Biochemist: An arginine on a helix, with hydrophobic residues nearby, marks this site on a response regulator receiver protein from Desulfonatronovibrionaceae.

The target sequence is: MARVLIVEDSVFQRTILKRIVQQSGHEAVEAASGREGLRKIDELQPDLILLDLLMPDINGFQVLQVLESKHVKTPVVVVTADVQETTRQKCQEHGVVELVNKPVNDEKMFEVLNNHLGSR

The starting antibody Fv is: VH: EVQLVQSGAEVKKPGASVKVSCKASGYTTTDYPYHWVRQAPGQGLEWIGGIVPENGDTYYRRKFQGRVTMTADTSTSTVYMELSSLRSEDTAVYYCARVDYEGPYLEYPIAYWGQGTLVTVSS VL: DVQVTQSPSSLSASVGDRVTITCRSSQSIPSSSLFDHLSWYLHKPGKAPQLLIYDAVLRQSGVPDRFSGSGSGTDFTLTISSLQPEDFATYYCLQQQPGSSTFGQGTKVEIK

Backbone model:
């Protein structure tokens, strides 16, 4: 059982991701904003981060910027509605381990969780 | 739109007290911590202290402890700083400022500033 | 108390120049390892200070992308990649901790 942090401002999207994480046998921890997300990364040291890019206060790129500057090794999977190629390139530059487009497909997310949380 | 409007300039004699007000609009005052910062002529910015209106906690720079009191009146959306036993060195522009995020954390970034209040202490 | 030292205290530059200002804090800083709680401000006479950079690296909304912050721990840098006429001002870093905050002494950026 791993701890997965979900950083997403939409209650609807967080509920979907929480269910998927729990169905995969992992503990889901939620953050409704980028700043709450950063605080919980610091306090709880999750095993994986599911990160939305499009958030109103601290957006997902800003979260990535802080993690990079602090050399945080925790794998980050980006889950976003932004489908631009420049977004994909920026995620790769920040070391994001995978980018998943919304709307979230359950089977795809199970695969993503298994790939990045495997046997540990 | 976040606005912090401070009370007007004041002239005081050494030994007196001054109370500067900072009226907040566009949000609930108790949701955010506030700071007070001053700048004396020819000097840099100096942090005086801060207040968390939700619970009334106050934090003062050691230099000002015993002379400064910070309070909040949620019914008028106003925070106050009172500085007593004034000296000529206390002549400065005094700013109130608010953090950018809700919560009790005074260390959140300071994003919104009042216009400043000139306090002149002269004999 | 935390001590915060900026370098240089002043500089002269021309429009278009790359400007670098450094901020060093003492080692008596407790608490969170992920948050540096270091901010950069622009201040002009007669105006309120303006937040430019927070948490060492994050640009405040509405601040032009020529402003960038870097560093961690005790050593931090503000960079202006191409100085503009409106950028001539005094710059301050601010280190915040639970219950206290400390400004650097300021860096005055003047037109050459």
């Amino acid at each position: 059982m791993a701890r997965v942090l979900i950083v997403e401002d939409s209650v609807f999207q967080r509920t979907i991701l929480k269910r998927i994480v729990q169905q995969s046998g992992h503990e889901a921890v939620e953050a409704a904003s980028g700043r709450e997300g950063l605080r919980k990364i610091d306090e709880l040291q999750p095993d994986l981060i599911l990160l939305d890019l499009l958030m109103p206060d601290i957006n997902g790129f800003q979260v990535l910027q802080v993690l990079e500057s602090k050399h945080v090794k925790t794998p980050v999977v980006v889950v976003t509605a932004d489908v631009q190629e420049t977004t994909r390139q920026k995620c790769q530059e920040h070391g994001v381990v995978e980018l998943v487009n919304k709307p979230v497909n359950d089977e795809k997310m199970f695969e993503v969780l298994n790939n990045h949380l495997g046997s540990r | 739109e976040v606005q912090l409007v401070q009370s007007g300039a004041e002239v005081k004699k050494p030994g007196a007290s001054v109370k500067v007000s900072c009226k907040a609009s566009g949000y609930t005052t108790t949701d955010y911590p506030y700071h007070w910062v001053r700048q004396a002529p020819g000097q840099g910015l100096e942090w005086i202290g801060g207040i968390v209106p939700e619970n009334g906690d106050t934090y003062y720079r050691r230099k000002f402890q015993g002379r400064v009191t910070m309070t909040a009146d949620t019914s008028t959306s106003t925070v106050y700083m009172e500085l007593s036993s004034l000296r000529s060195e206390d002549t400065a522009v005094y700013y109130c400022a608010r953090v950018d995020y809700e919560g009790p954390y005074l260390e959140y970034p300071i994003a919104y500033w009042g216009q400043g209040t000139l306090v002149t202490v002269s004999s | 108390d935390v001590q915060v030292t900026q370098s240089p205290s002043s500089l002269s530059a021309s429009v278009g120049d790359r400007v670098t200002i450094t901020c060093r804090s003492s080692q008596s800083i407790p608490s969170s390892s992920l948050f540096d709680h270091l901010s950069w401000y622009l201040h002009k006479p007669g105006k309120a200070p303006q937040l430019l950079i927070y948490d060492a690296v994050l640009r405040q909304s509405g601040v032009p992308d020529r402003f960038s912050g870097s560093g961690s721990g005790t050593d931090f840098t503000l960079t202006i990649s191409s100085l503009q006429p409106e950028d001539f001002a005094t710059y301050y870093c601010l280190q915040q901790q639970p219950g206290s905050s400390t400004f650097g002494q300021g860096t005055k950026v003047e037109i050459k």

How should I read the comparisons?

Structural biologist: Every structure and binding outcome here is computed, and none is measured. Binder residues carry HC or LC for heavy or light chain; unprefixed residues are the target's. Numbering is sequential along each chain.

Biochemist: HC Y101 in CDR-H3 rests against R35. LC V57 in CDR-L2 touches Q65 and V66, with a backbone hydrogen bond to Q65. Would ordering HC Y101→S with LC V57→I give me a better binder?

Structural biologist: Yes, a far better one is predicted, and it becomes the current lead. The serine only grazes R35 and D57, while the isoleucine keeps valine's contacts. Less crowding near R35 or fuller packing against V66 might help, but neither replacement is isolated.

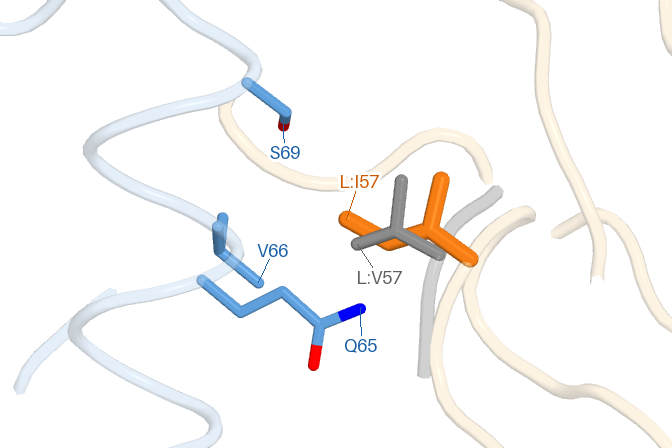
LC V57→I beside Q65, V66 and S69, with the old side chain gray, the new one orange and target residues blue. The close-ups each come from a single predicted structure, whose polar contacts are dashed; the discussion ignores those that don't recur across predictions.

Biochemist: LC F35 in CDR-L1 lies against L38 and R39. LC D55 in CDR-L2, initially paired with R35, now has no stable partner. Does LC F35→W with LC D55→Y reduce binding?

Structural biologist: Yes, predicted binding falls sharply. No reliable bound arrangement emerges, so I can only suspect that two larger aromatics crowd the interface.

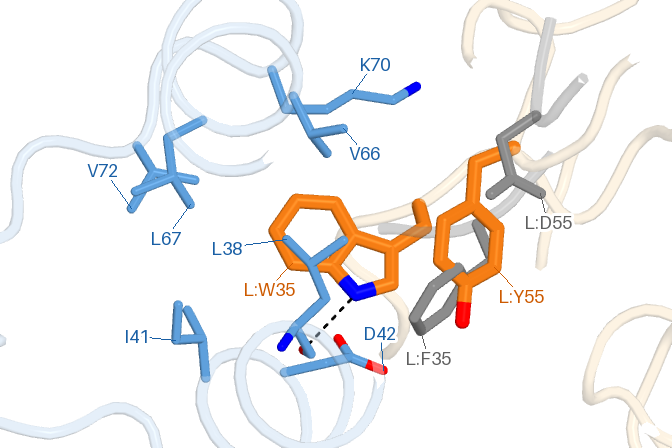
LC F35→W and LC D55→Y, with target residues including L38, D42 and V66.

Biochemist: Would LC F35→L alone, removing that ring from L38 and R39, leave binding any different?

Structural biologist: No, essentially no different in the prediction, so the current lead stays. Leucine keeps L38 and loses R39, suggesting that the ring is dispensable.

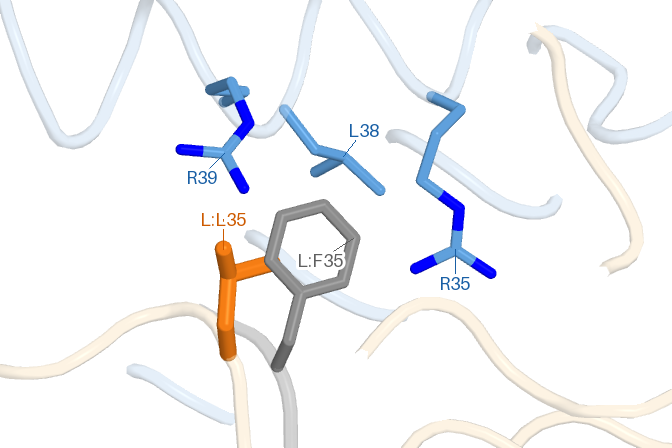
LC F35→L beside R35, L38 and R39.

Biochemist: HC Y108 in CDR-H3 touches R35 and hydrogen-bonds to R39. LC L58 in CDR-L2 nestles among I58, Q62, Q65 and V66. Would HC Y108→E with LC L58→E improve on what I have?

Structural biologist: No, this mutant is predicted to bind far worse and cannot be placed reliably. Burying a carboxylate where leucine sits is plausibly costly, though losing the tyrosine may contribute.

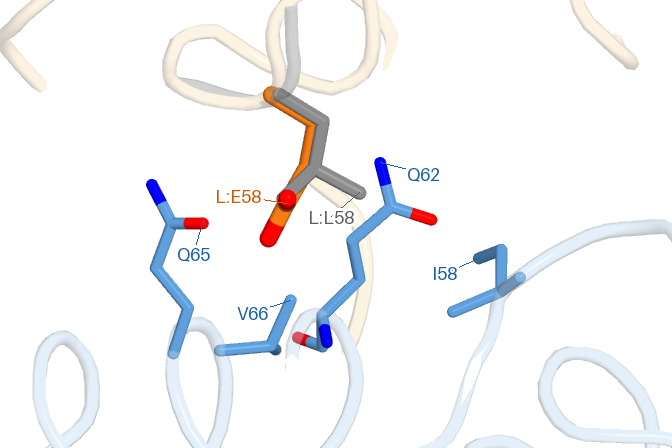
LC L58→E overlaid on the earlier design's pose, with I58, Q62, Q65 and V66.

Biochemist: Does LC D55→E, lengthening that unpartnered aspartate, reduce binding?

Structural biologist: No, it increases predicted binding, and this becomes the current lead. Glutamate forms a salt bridge with R35, probably because the extra methylene brings its charge within reach.

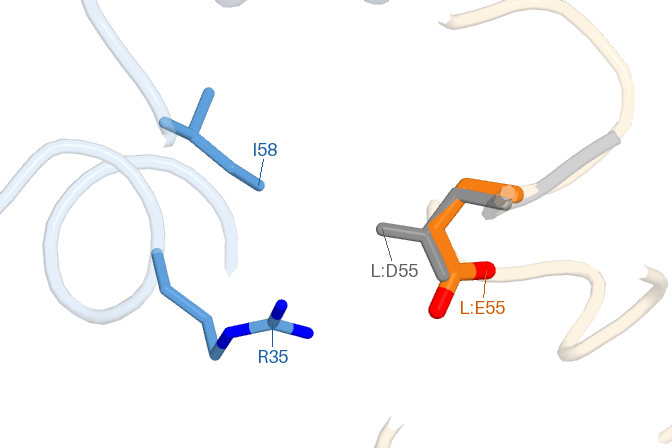
LC D55→E with target R35 and I58.

Biochemist: LC Q60 in CDR-L2 makes no lasting target contact. Would LC Q60→H bind any differently?

Structural biologist: No, computed binding is about the same, and glutamine stays. Histidine finds no partner either, which probably explains the indifference.

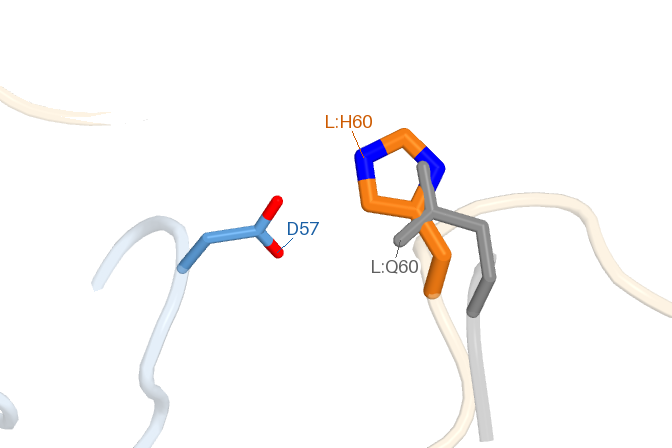
LC Q60→H with target D57.

Biochemist: LC P98 in CDR-L3 also lacks a consistent contact. Would ordering LC P98→R get me a better binder?

Structural biologist: No, an equivalent one is expected, so proline stays. Even arginine's long side chain apparently cannot engage the target from there.

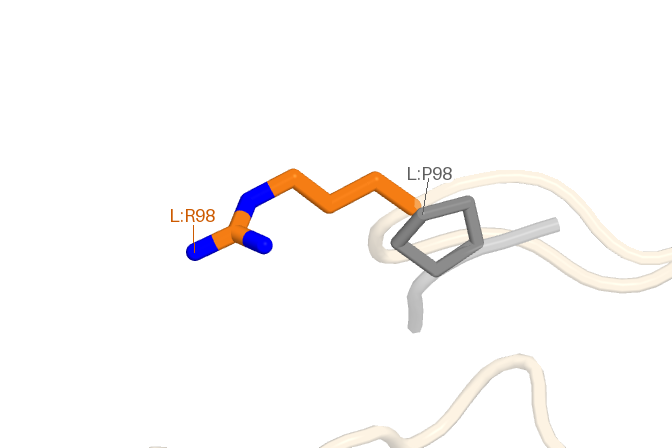
LC P98→R, with no target residue close enough to draw.

Biochemist: LC S32 in CDR-L1 brushes D42, and LC F35 now contacts R35, L38 and R39. Does LC S32→K with LC F35→I weaken binding?

Structural biologist: Yes, modelled binding weakens. Lysine only skims D42, forming no salt bridge, and isoleucine retains just L38. Its branching near the backbone may fit poorly, but either replacement could be responsible.

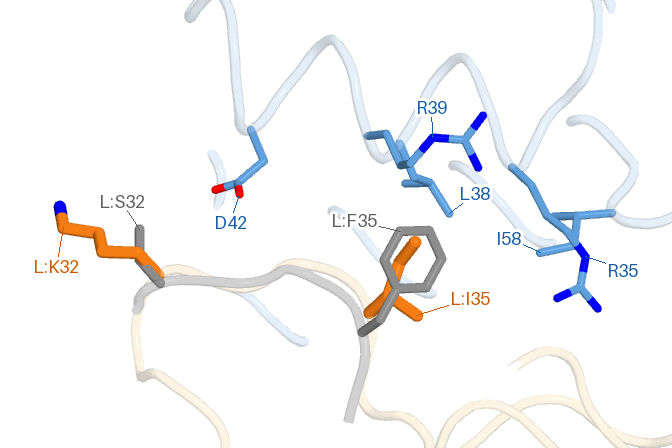
LC F35→I and LC S32→K with R35, L38, R39, D42 and I58.

Biochemist: LC I57 leans on Q65 and V66. Would LC I57→L, together with LC S32→R beside D42, change binding?

Structural biologist: Yes, it is predicted to be much weaker. Arginine hardly reaches D42, and leucine makes a backbone hydrogen bond to Q65 but loses the packing. Side-chain shape may matter at LC 57, although a positive charge at LC 32 is common to both this mutant and the previous one.

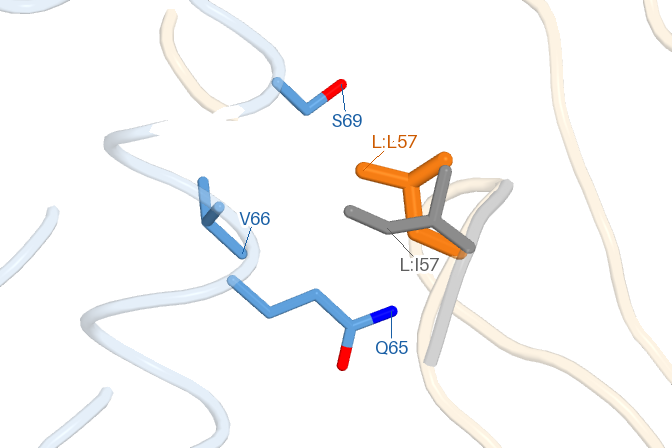
LC I57→L beside Q65, V66 and S69.

Biochemist: LC L34 in CDR-L1 fits against L38, I41, D42 and K70, while HC Y108 still engages R35 and R39. Would HC Y108→R with LC L34→H make a better binder?

Structural biologist: No, a far worse one, by prediction. Arginine lies against R35, bringing like charges together. Histidine merely grazes L38 and D42, and LC F35 loses R39. Lost hydrophobic packing or charge repulsion could explain it.

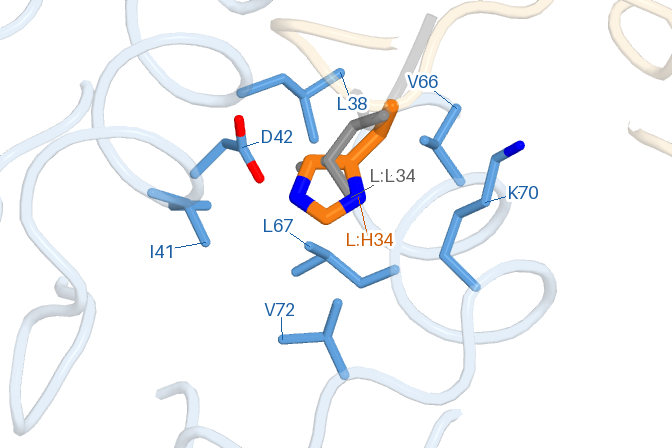
LC L34→H with target residues including L38, I41, D42 and K70.

Biochemist: HC D100 in CDR-H3 forms a salt bridge with R35, and LC L58 still contacts I58, Q62, Q65 and V66. Does HC D100→T with LC L58→G reduce binding?

Structural biologist: Yes, computed binding drops steeply, with no dependable pose. The pair removes both a charge partner and a packing side chain, and either loss could matter.

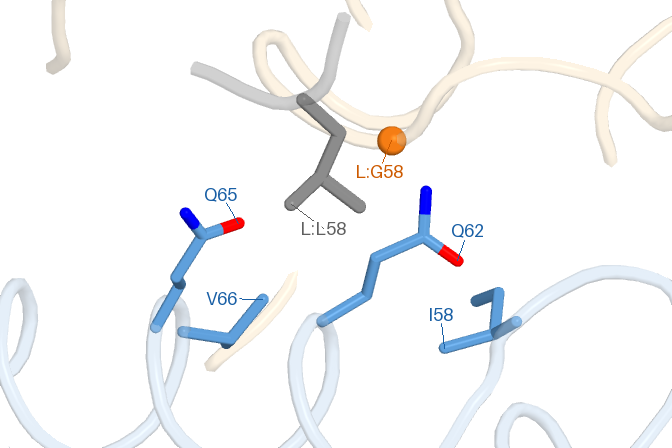
LC L58→G with I58, Q62, Q65 and V66.

Biochemist: Would LC L58→R alone, in that same patch, alter binding?

Structural biologist: Yes, the mutant is expected to bind far more weakly. Its contacts are uncertain, but this isolates the position: a long, charged side chain seems ill suited to the surface around I58 and V66.

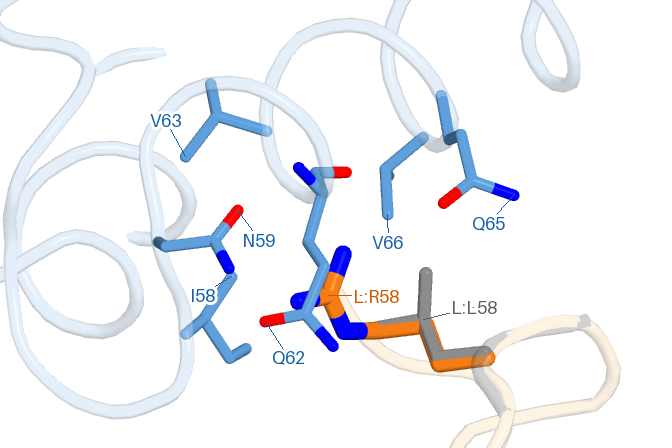
LC L58→R overlaid on the earlier design's pose, with target residues including I58, Q62, Q65 and V66.

Biochemist: HC Y108 contacts R35 and R39, and LC F35 touches both plus L38. Would ordering HC Y108→R with LC F35→L give me a better binder than I have now?

Structural biologist: Yes, a better one is predicted, and it becomes the current lead. Leucine contacts R35, L38, I58 and V66, while arginine lies against R35 despite their like charges. LC S33 gains contact with R39, and framework LC Y54 touches and hydrogen-bonds to D57. HC D100 loses its salt bridge, and LC L34 loses K70.

The interface seems to resettle. The leucine alone is neutral in an earlier background, so the gain may depend on context. The arginine's acceptance here also casts suspicion on LC L34→H in their earlier pairing.

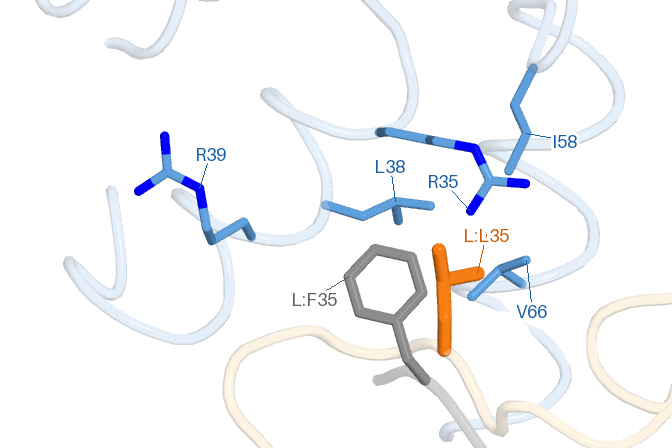
LC F35→L with R35, L38, R39, I58 and V66.

Biochemist: HC D100 now sits near the like-charged D57, and LC L58 touches I58, Q62 and Q65. Does HC D100→E with LC L58→D reduce binding?

Structural biologist: Yes, greatly, in the prediction, and no trustworthy pose remains. Aspartate probably cannot replace leucine's packing, and glutamate might worsen repulsion with D57.

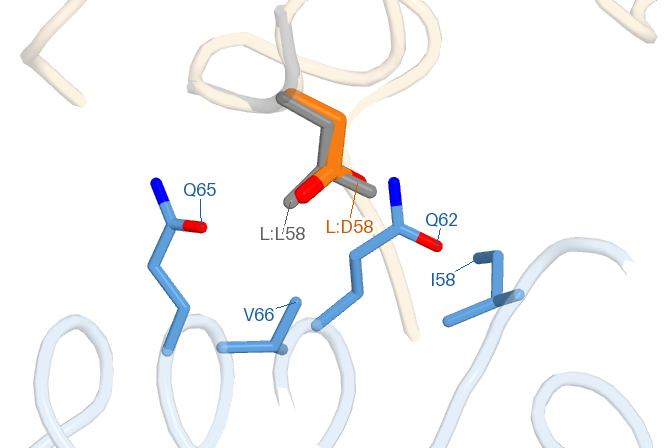
LC L58→D overlaid on the earlier design's pose, with I58, Q62, Q65 and V66.

Biochemist: Which design ranks highest overall?

Structural biologist: The one carrying HC Y101→S, HC Y108→R, LC F35→L, LC D55→E and LC V57→I. It is predicted to bind far better than the start, with a confidently modelled interface.

Its sequence is: VH: EVQLVQSGAEVKKPGASVKVSCKASGYTTTDYPYHWVRQAPGQGLEWIGGIVPENGDTYYRRKFQGRVTMTADTSTSTVYMELSSLRSEDTAVYYCARVDSEGPYLERPIAYWGQGTLVTVSS VL: DVQVTQSPSSLSASVGDRVTITCRSSQSIPSSSLLDHLSWYLHKPGKAPQLLIYEAILRQSGVPDRFSGSGSGTDFTLTISSLQPEDFATYYCLQQQPGSSTFGQGTKVEIK

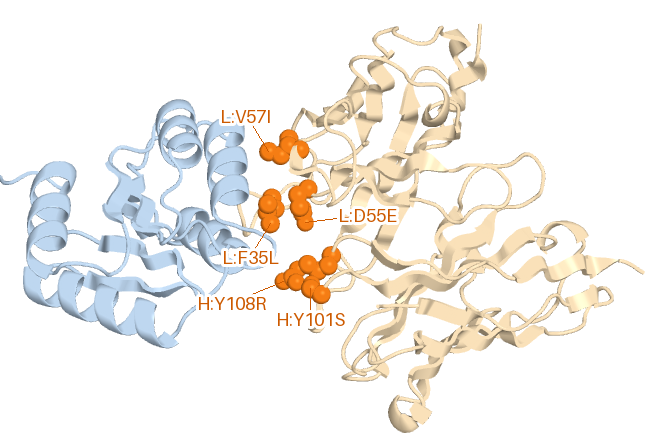
The whole final complex, with the target pale blue, the binder pale orange and side chains that differ from the start as orange spheres.

Biochemist: So what does this target want from a binder?

Structural biologist: The predictions favor aliphatic side chains against its helices: LC L34 at I41 and D42, LC L35 at L38 and V66, LC I57 at Q65 and V66, and LC L58 at I58, Q62 and Q65. Around these, they favor an acid long enough to reach R35, as LC E55 is. LC D36 pairs with K70 and LC Y54 hydrogen-bonds to D57 and Q62, though neither position is varied.

Above all, they favor keeping leucine at LC 58, since every mutant with a charge or glycine there fares far worse. On evidence from paired replacements only, they also discourage histidine at LC 34, leucine at LC 57, positive charge at LC 32, and larger aromatics at LC 35 and LC 55.